How does a binder cover exposed hydrophobic side chains while accommodating the polar groups and positive charges around them? That is the problem posed by this site on the SCP2 sterol-binding domain-containing protein from an Anaerolineales bacterium, where phenylalanine, leucine and methionine lie among serines, arginines and a lysine.

Target sequence: MAFFRTTKQLYVVVEQLFFRIMEEDARAGEAMASSRMLVHMQTTEPEGLIVINGRVQPVRFLFGVNESSPDLQVTLSGDALHQILLGELGLRQAMSLKQLQVKGPIFKMMLLLPLFQHTQRIYPTILREQGLR

The starting design is a helical minibinder of 94 residues: SEKEKEKKLRRYDVVEEFIKKADELAKKVKDLEILIKAFLKAHKYLVEEPSEDIEKELKEMLKEVKDEKDKKIFEEFIEVFREAKKKVREILSQ

The two are predicted to dock like this:
Amino acid sequence: MAFFRTTKQLYVVVEQLFFRIMEEDARAGEAMASSRMLVHMQTTEPEGLIVINGRVQPVRFLFGVNESSPDLQVTLSGDALHQILLGELGLRQAMSLKQLQVKGPIFKMMLLLPLFQHTQRIYPTILREQGLR
Amino acid sequence: SEKEKEKKLRRYDVVEEFIKKADELAKKVKDLEILIKAFLKAHKYLVEEPSEDIEKELKEMLKEVKDEKDKKIFEEFIEVFREAKKKVREILSQ
């Protein structure tokens, strides 16, 4: 059984997570905007599309709306995303196991990721707030 | 100093170009794992302290690449690194 039961549940969790991360460290949002990358995070089980638009300042997040052709396409299941956000599945491990597929400037992406260093601490808090534990 | 700030900006531009070229190579490889390892070492060398050259280490890693197309891509990566290294050394010598 998939951890996120509905696409709306996934979207709420990810939206709250992004806002909380950027609230704690504004550099994460600033770096995404400076990168000029538009990112599509395409999920399965549940099916969803999360758009991180770094082509505008401030960075914009869209959920379920296909906007523009992406510079970076990330594809993974809801369960893989859940495990990555918990720190239980590493990004390089997920790519090697094909649980995370990345198309585009992967090295540029990898160099930006440390700016999201608080994710593992914040994500369980978001889950509790949403009653998902 | 102003001169040291100018050197950092020029070095940053060289590193950004290196990242761009490395990402173009990443699109072509079948097995990305070895190229990721090489990229992280090369990037660290270019941005931190180039006291020890890593070209010998990169050549040893090339021996681990099994696919012939990936070997040619990895050889090209080494050349892209050499060009970036040369530019960084020129900036630091000024």
């Amino acid at each position: 059984m998939a951890f996120f039961r509905t696409t709306k549940q996934l979207y709420v969790v990810v939206e709250q997570l992004f806002f909380r991360i950027m609230e704690e460290d504004a550099r994460a949002g600033e770096a995404m905007a400076s990168s000029r990358m538009l990112v599509h995070m395409q999920t399965t089980e549940p099916e969803g599309l999360i758009v991180i638009n770094g082509r505008v300042q401030p960075v914009r997040f869209l959920f379920g709306v296909n906007e523009s052709s992406p510079d970076l396409q990330v594809t993974l299941s809801g369960d893989a995303l859940h495990q990555i956000l918990l720190g239980e599945l590493g990004l390089r491990q997920a790519m090697s196991l094909k649980q995370l597929q990345v198309k585009g400037p992967i090295f540029k992406m990898m160099l930006l990721l440390p700016l999201f260093q608080h994710t593992q601490r914040i994500y369980p808090t978001i889950l509790r707030e949403q009653g998902l534990r | 100093s102003e001169k040291e700030k100018e050197k950092k900006l020029r070095r940053y531009d060289v590193v950004e170009e290196f990242i761009k070229k490395a990402d173009e190579l990443a699109k072509k490889v079948k097995d990305l794992e070895i190229l990721i390892k090489a990229f992280l070492k090369a990037h660290k060398y270019l941005v931190e302290e180039p006291s020890e050259d890593i070209e010998k280490e990169l050549k040893e890693m090339l021996k681990e690449v099994k696919d012939e197309k990936d070997k040619k891509i990895f050889e090209e990566f080494i050349e892209v690194f050499r060009e970036a290294k040369k530019k960084v050394r020129e900036i630091l010598s000024q």

All structures and binding changes here come from computational prediction, and none is measured.

At the start, binder helices 1 and 2 meet the target around its Phe107 and Leu111. Each candidate is made from the running best and compared with it.

Q: Is p.Leu35Ile predicted to improve complementarity with the target?

A: No, predicted binding worsens greatly. Binder Leu35, in helix 2, rests against target Phe107, and with isoleucine the binder cannot be placed reliably. Isoleucine is equally large but branches nearer the backbone, so shape probably matters here.

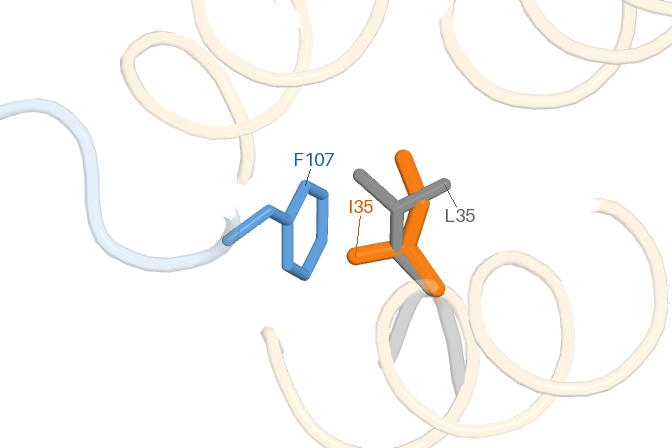
The p.Leu35Ile edit is overlaid on the earlier pose, with the old side chain gray, the new one orange and target Phe107 blue. These views use one predicted model apiece and draw its polar contacts as dashes; the discussion ignores those that don't recur across predictions.

Q: In your view, should p.Asp23Met make the binder stick better?

A: No, it makes modelled binding far worse. Binder Asp23, in helix 1, touches target Pro105 and Phe107 and hydrogen bonds to the backbone of Ile106, Phe107 and Lys108. Methionine cannot match a carboxylate as a partner for backbone amides, which may be why no convincing complex emerges.

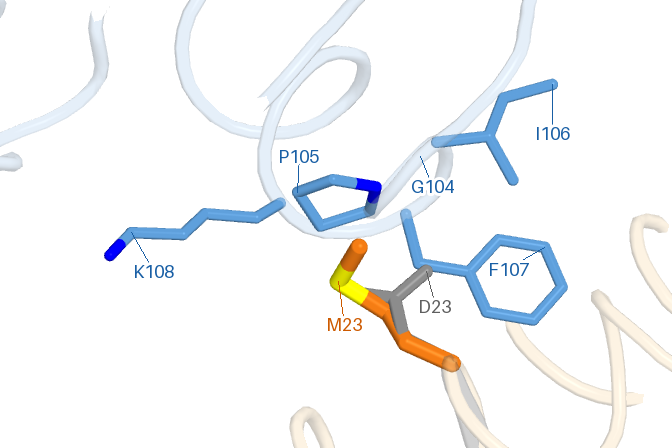
The p.Asp23Met edit is overlaid on the earlier pose beside target Gly104 through Lys108.

Q: Does the p.Phe39Tyr variant lose predicted affinity?

A: Yes, much of the predicted affinity is lost. Binder Phe39, in helix 2, lies against target Phe107 and Leu111, whereas the variant has no dependable placement. Burying tyrosine's hydroxyl among these nonpolar groups is probably costly.

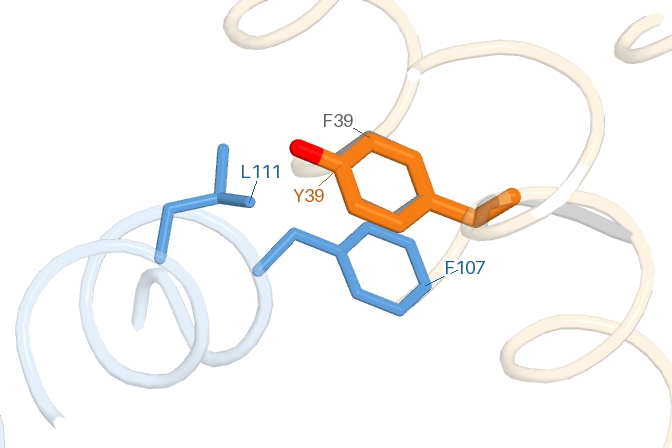
The p.Phe39Tyr edit is overlaid on the earlier pose beside target Phe107 and Leu111.

Q: Does p.Ala22Trp/p.Phe39Arg improve the modelled fit?

A: No, computed binding worsens sharply, and the binder's position becomes uncertain. Binder Ala22, in helix 1, previously touches target Phe107, as does binder Phe39. Tryptophan adds bulk and arginine brings charge to a hydrophobic patch, so either could be responsible.

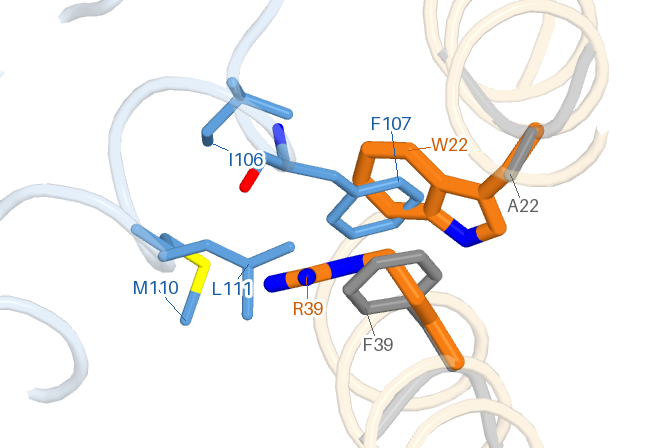
The p.Ala22Trp/p.Phe39Arg edits are overlaid on the earlier pose beside target Ile106, Phe107, Met110 and Leu111.

Q: Would you expect p.Lys20Asp to make the binder hold more tightly?

A: Yes, it improves predicted binding. Binder Lys20, in helix 1, has no consistent target contact, while aspartate just grazes target Lys108. Replacing a positive charge with a negative one near that lysine plausibly turns repulsion into attraction. The edit joins the running best.

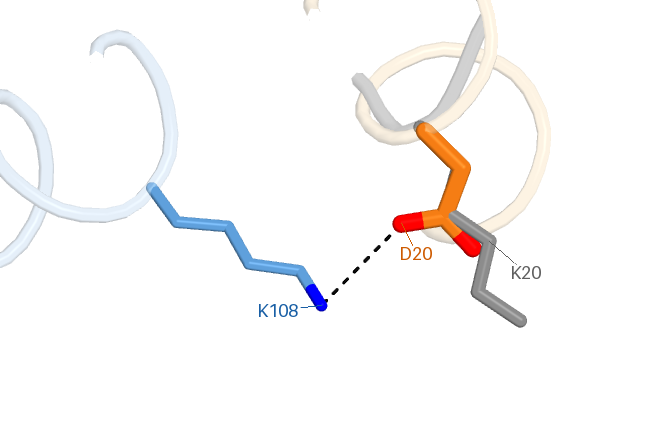
The p.Lys20Asp edit appears beside target Lys108.

Q: Is the p.Asp23Gln/p.Phe39Tyr variant expected to lose affinity?

A: Yes, computed affinity falls steeply. No trustworthy arrangement replaces the one in which binder Asp23 grips the target backbone and Phe39 covers the hydrophobic patch. The tyrosine is already very damaging alone, so the effect of glutamine remains unknown.

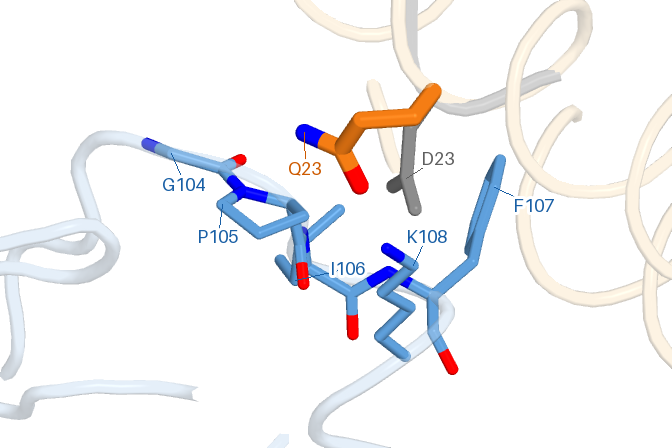
The p.Asp23Gln edit is overlaid on the earlier pose beside target Gly104 through Lys108.

Q: Does p.Phe39Leu improve predicted complementarity?

A: No, modelled binding is far worse. Leucine keeps the contact with target Phe107 but not Leu111, suggesting that it takes the phenyl ring to span both. The binder also shifts: its Tyr12 meets target Ala33 and Ser34, and its Asp13 forms a salt bridge with target Arg36. Meanwhile, binder Asp23 loses its bond to the target Lys108 backbone, and binder Ile36 leaves target Arg92.

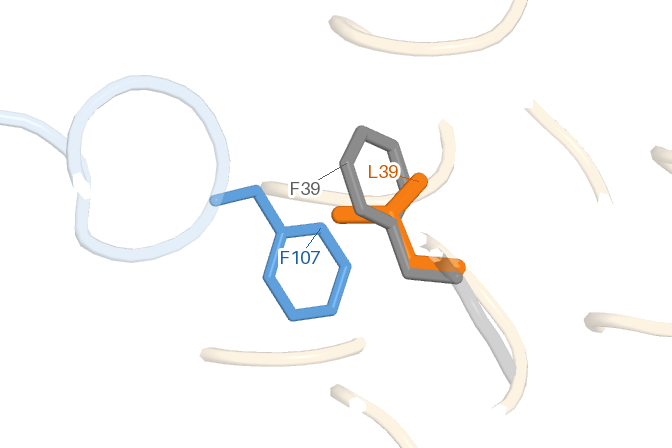
The p.Phe39Leu edit appears beside target Phe107, with the old binder overlaid on the new pose.

Q: What is your prediction: does p.Ala26Tyr help the binder stick?

A: No, it makes computed binding much worse. Binder Ala26, in helix 1, sits against target Phe107, and the tyrosine variant finds no reliable docking position. A space that suits a methyl group probably cannot take an aromatic ring.

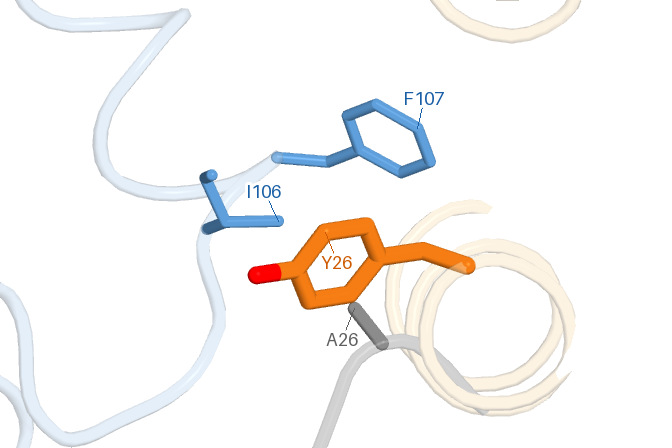
The p.Ala26Tyr edit appears beside target Ile106 and Phe107.

Q: Does the p.Asp20Gln/p.Phe39Trp variant lose modelled affinity?

A: Yes, the predicted loss is large, and the complex is poorly defined. Glutamine removes the negative charge near target Lys108, while tryptophan may crowd target Phe107 and Leu111. Neither effect is isolated.

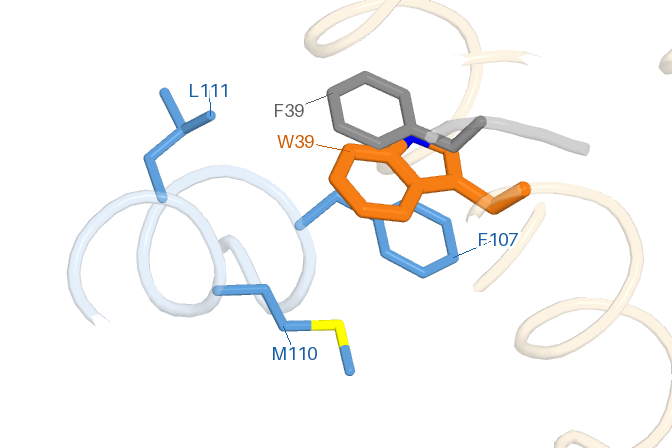
The p.Phe39Trp edit appears beside target Phe107, Met110 and Leu111.

Q: Does p.Glu49Met improve the computed fit?

A: No, predicted binding is essentially unchanged. Position 49 lies in a binder loop where neither side chain keeps contact with the target, which probably explains the indifference. Glu49 stays.

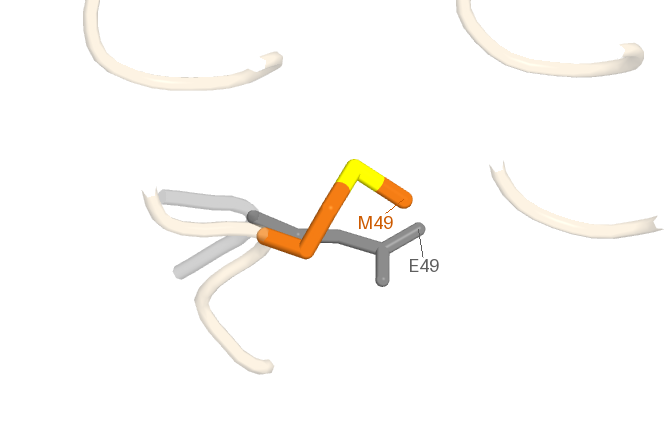
The p.Glu49Met edit appears with no target residue close enough to draw.

Q: Would you predict that p.Asp20Trp makes the binder stick better?

A: No, it makes modelled binding worse. Tryptophan trades the light contact with target Lys108 for packing against Pro105. The binder moves, and its Glu16 pairs with target Lys108, but its Ile19 leaves target Leu111, its Ile36 leaves target Arg92, and its Asp23 releases the Lys108 backbone. The gains apparently do not offset these losses and the missing charge.

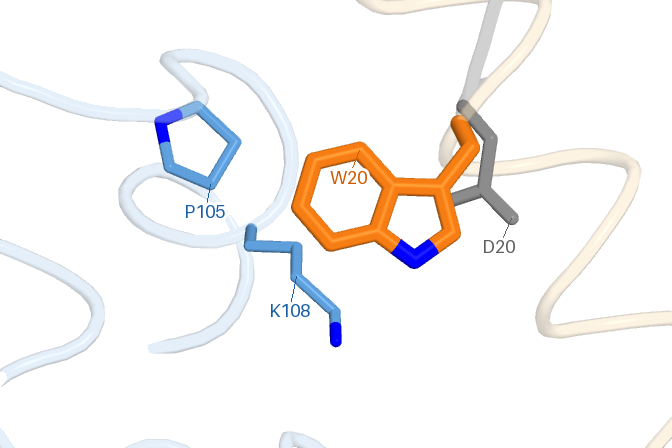
The p.Asp20Trp edit appears beside target Pro105 and Lys108.

Q: Is the p.Ala22Trp variant predicted to lose affinity?

A: Yes, modelled affinity drops severely. Alanine fits against target Phe107, whereas tryptophan leaves no credible bound arrangement, even with binder Phe39 intact. Crowding is the likely cause.

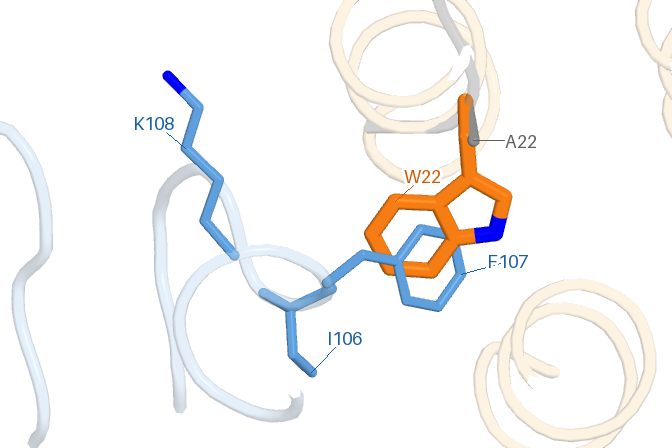
The p.Ala22Trp edit is overlaid on the earlier pose beside target Ile106, Phe107 and Lys108.

Q: Does p.Glu33Asp/p.Lys85Leu improve modelled complementarity?

A: Yes, predicted binding improves, and both edits are carried forward. Neither binder position, 33 in helix 2 or 85 in helix 4, steadily touches the target before or after. The binder shifts, bringing its Tyr12 onto target Ala33 and Ser34 and its Asp13 into a salt bridge with target Arg36. Its Asp23 releases the target Lys108 backbone, and its Ile36 leaves target Arg92.

The same changes accompany the unfavorable p.Phe39Leu, so these contacts alone do not explain the gain, and neither edit can be credited separately.

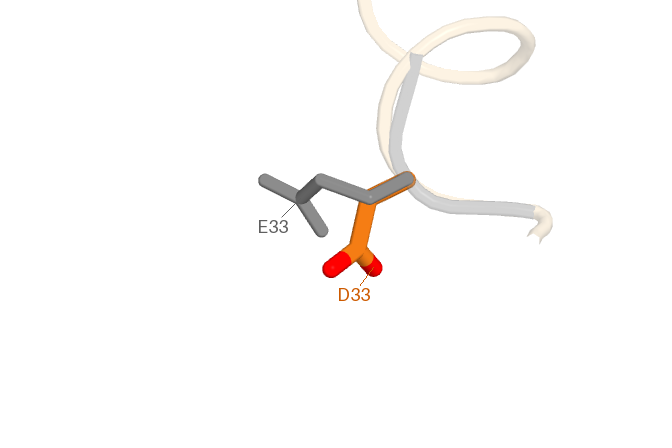
The p.Glu33Asp edit appears with the old binder overlaid on the new pose and no target residue near enough to draw.

Q: Do you expect p.Leu40Phe to tighten binding?

A: No, computed binding stays roughly where it is. Binder Leu40, in helix 2, only brushes target Met110. Phenylalanine makes fuller contact without evident benefit, so the running best keeps leucine.

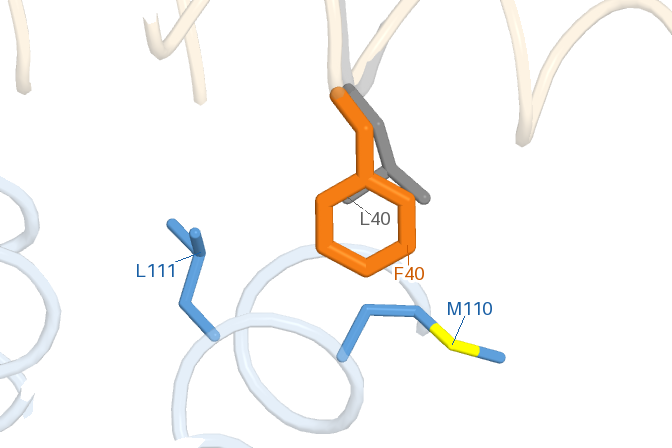
The p.Leu40Phe edit appears beside target Met110 and Leu111.

Q: Does the p.Glu16Ala variant lose computed affinity?

A: No, it gains predicted affinity. Binder Glu16, in helix 1, lies against target Arg36 and forms a salt bridge with it. Alanine gives up that bridge but nestles against target Ser35 and Arg36, and its backbone hydrogen bonds to that of target Ser34. Binder Leu9 also reaches target Gln57. The smaller side chain probably lets the helix approach more closely. This edit is kept.

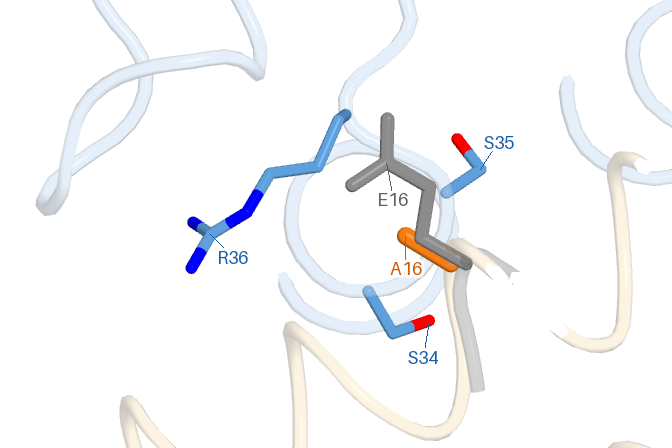
The p.Glu16Ala edit appears beside target Ser34, Ser35 and Arg36.

Q: Is p.His43Ala expected to improve the fit at the interface?

A: No, predicted binding worsens greatly. Binder His43, in helix 2, hydrogen bonds to target Ser34 and leans on Leu111, and alanine does neither. The binder shifts, so its Leu9 leaves target Gln57 and its Tyr12 leaves target Ala33 and Ser34. Binder Ile19 now meets target Phe107, and target Arg92 gains a salt bridge with binder Asp33 and contact with Ile36. These apparently cannot replace a ring that links two parts of the site.

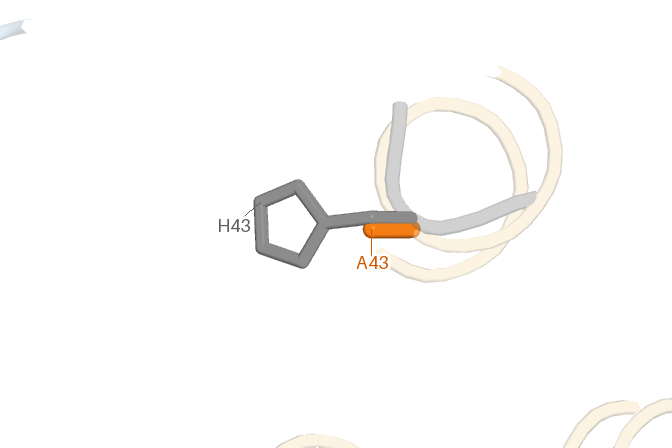
The p.His43Ala edit appears with the old binder overlaid on the new pose and no target residue near enough to draw.

The best design overall carries p.Glu16Ala/p.Lys20Asp/p.Glu33Asp/p.Lys85Leu. Its predicted binding is far better than that of the starting design, and its interface is modelled with confidence.

Final sequence: SEKEKEKKLRRYDVVAEFIDKADELAKKVKDLDILIKAFLKAHKYLVEEPSEDIEKELKEMLKEVKDEKDKKIFEEFIEVFREALKKVREILSQ

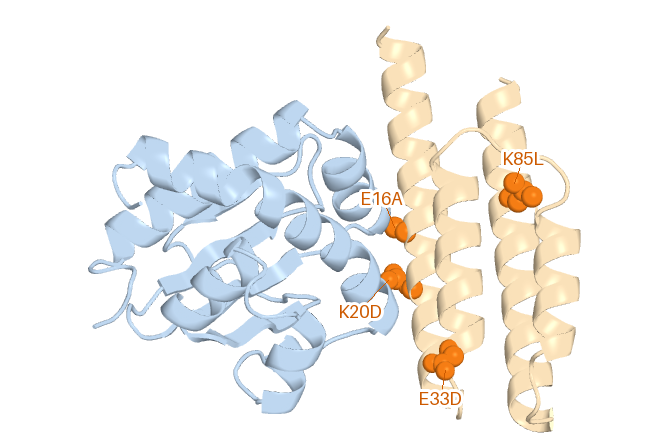
The whole final complex shows the target in pale blue, the binder in pale orange and the side chains that differ from the start as orange spheres.

The predictions favor a close fit around target Phe107, built from small residues at binder positions 22 and 26 together with hydrophobic Leu35, Ile36 and Phe39. Binder Phe39 and Ile19 also cover target Leu111. Binder Asp23 supplies a carboxylate for the backbone of target Ile106 and Phe107, and binder His43 links target Ser34 with Leu111.

Around this core, they favor a small side chain at binder position 16 and a negative charge at 20, which in the final model forms a salt bridge with target Lys108. Binder Asp13 and Glu48 likewise pair with target Arg36 and Arg27, respectively, though no edit tests them. The predictions argue against bulk at binder positions 22 and 26, branching near the backbone at 35, removing the polar groups at 23 and 43, and making Phe39 either smaller or more polar.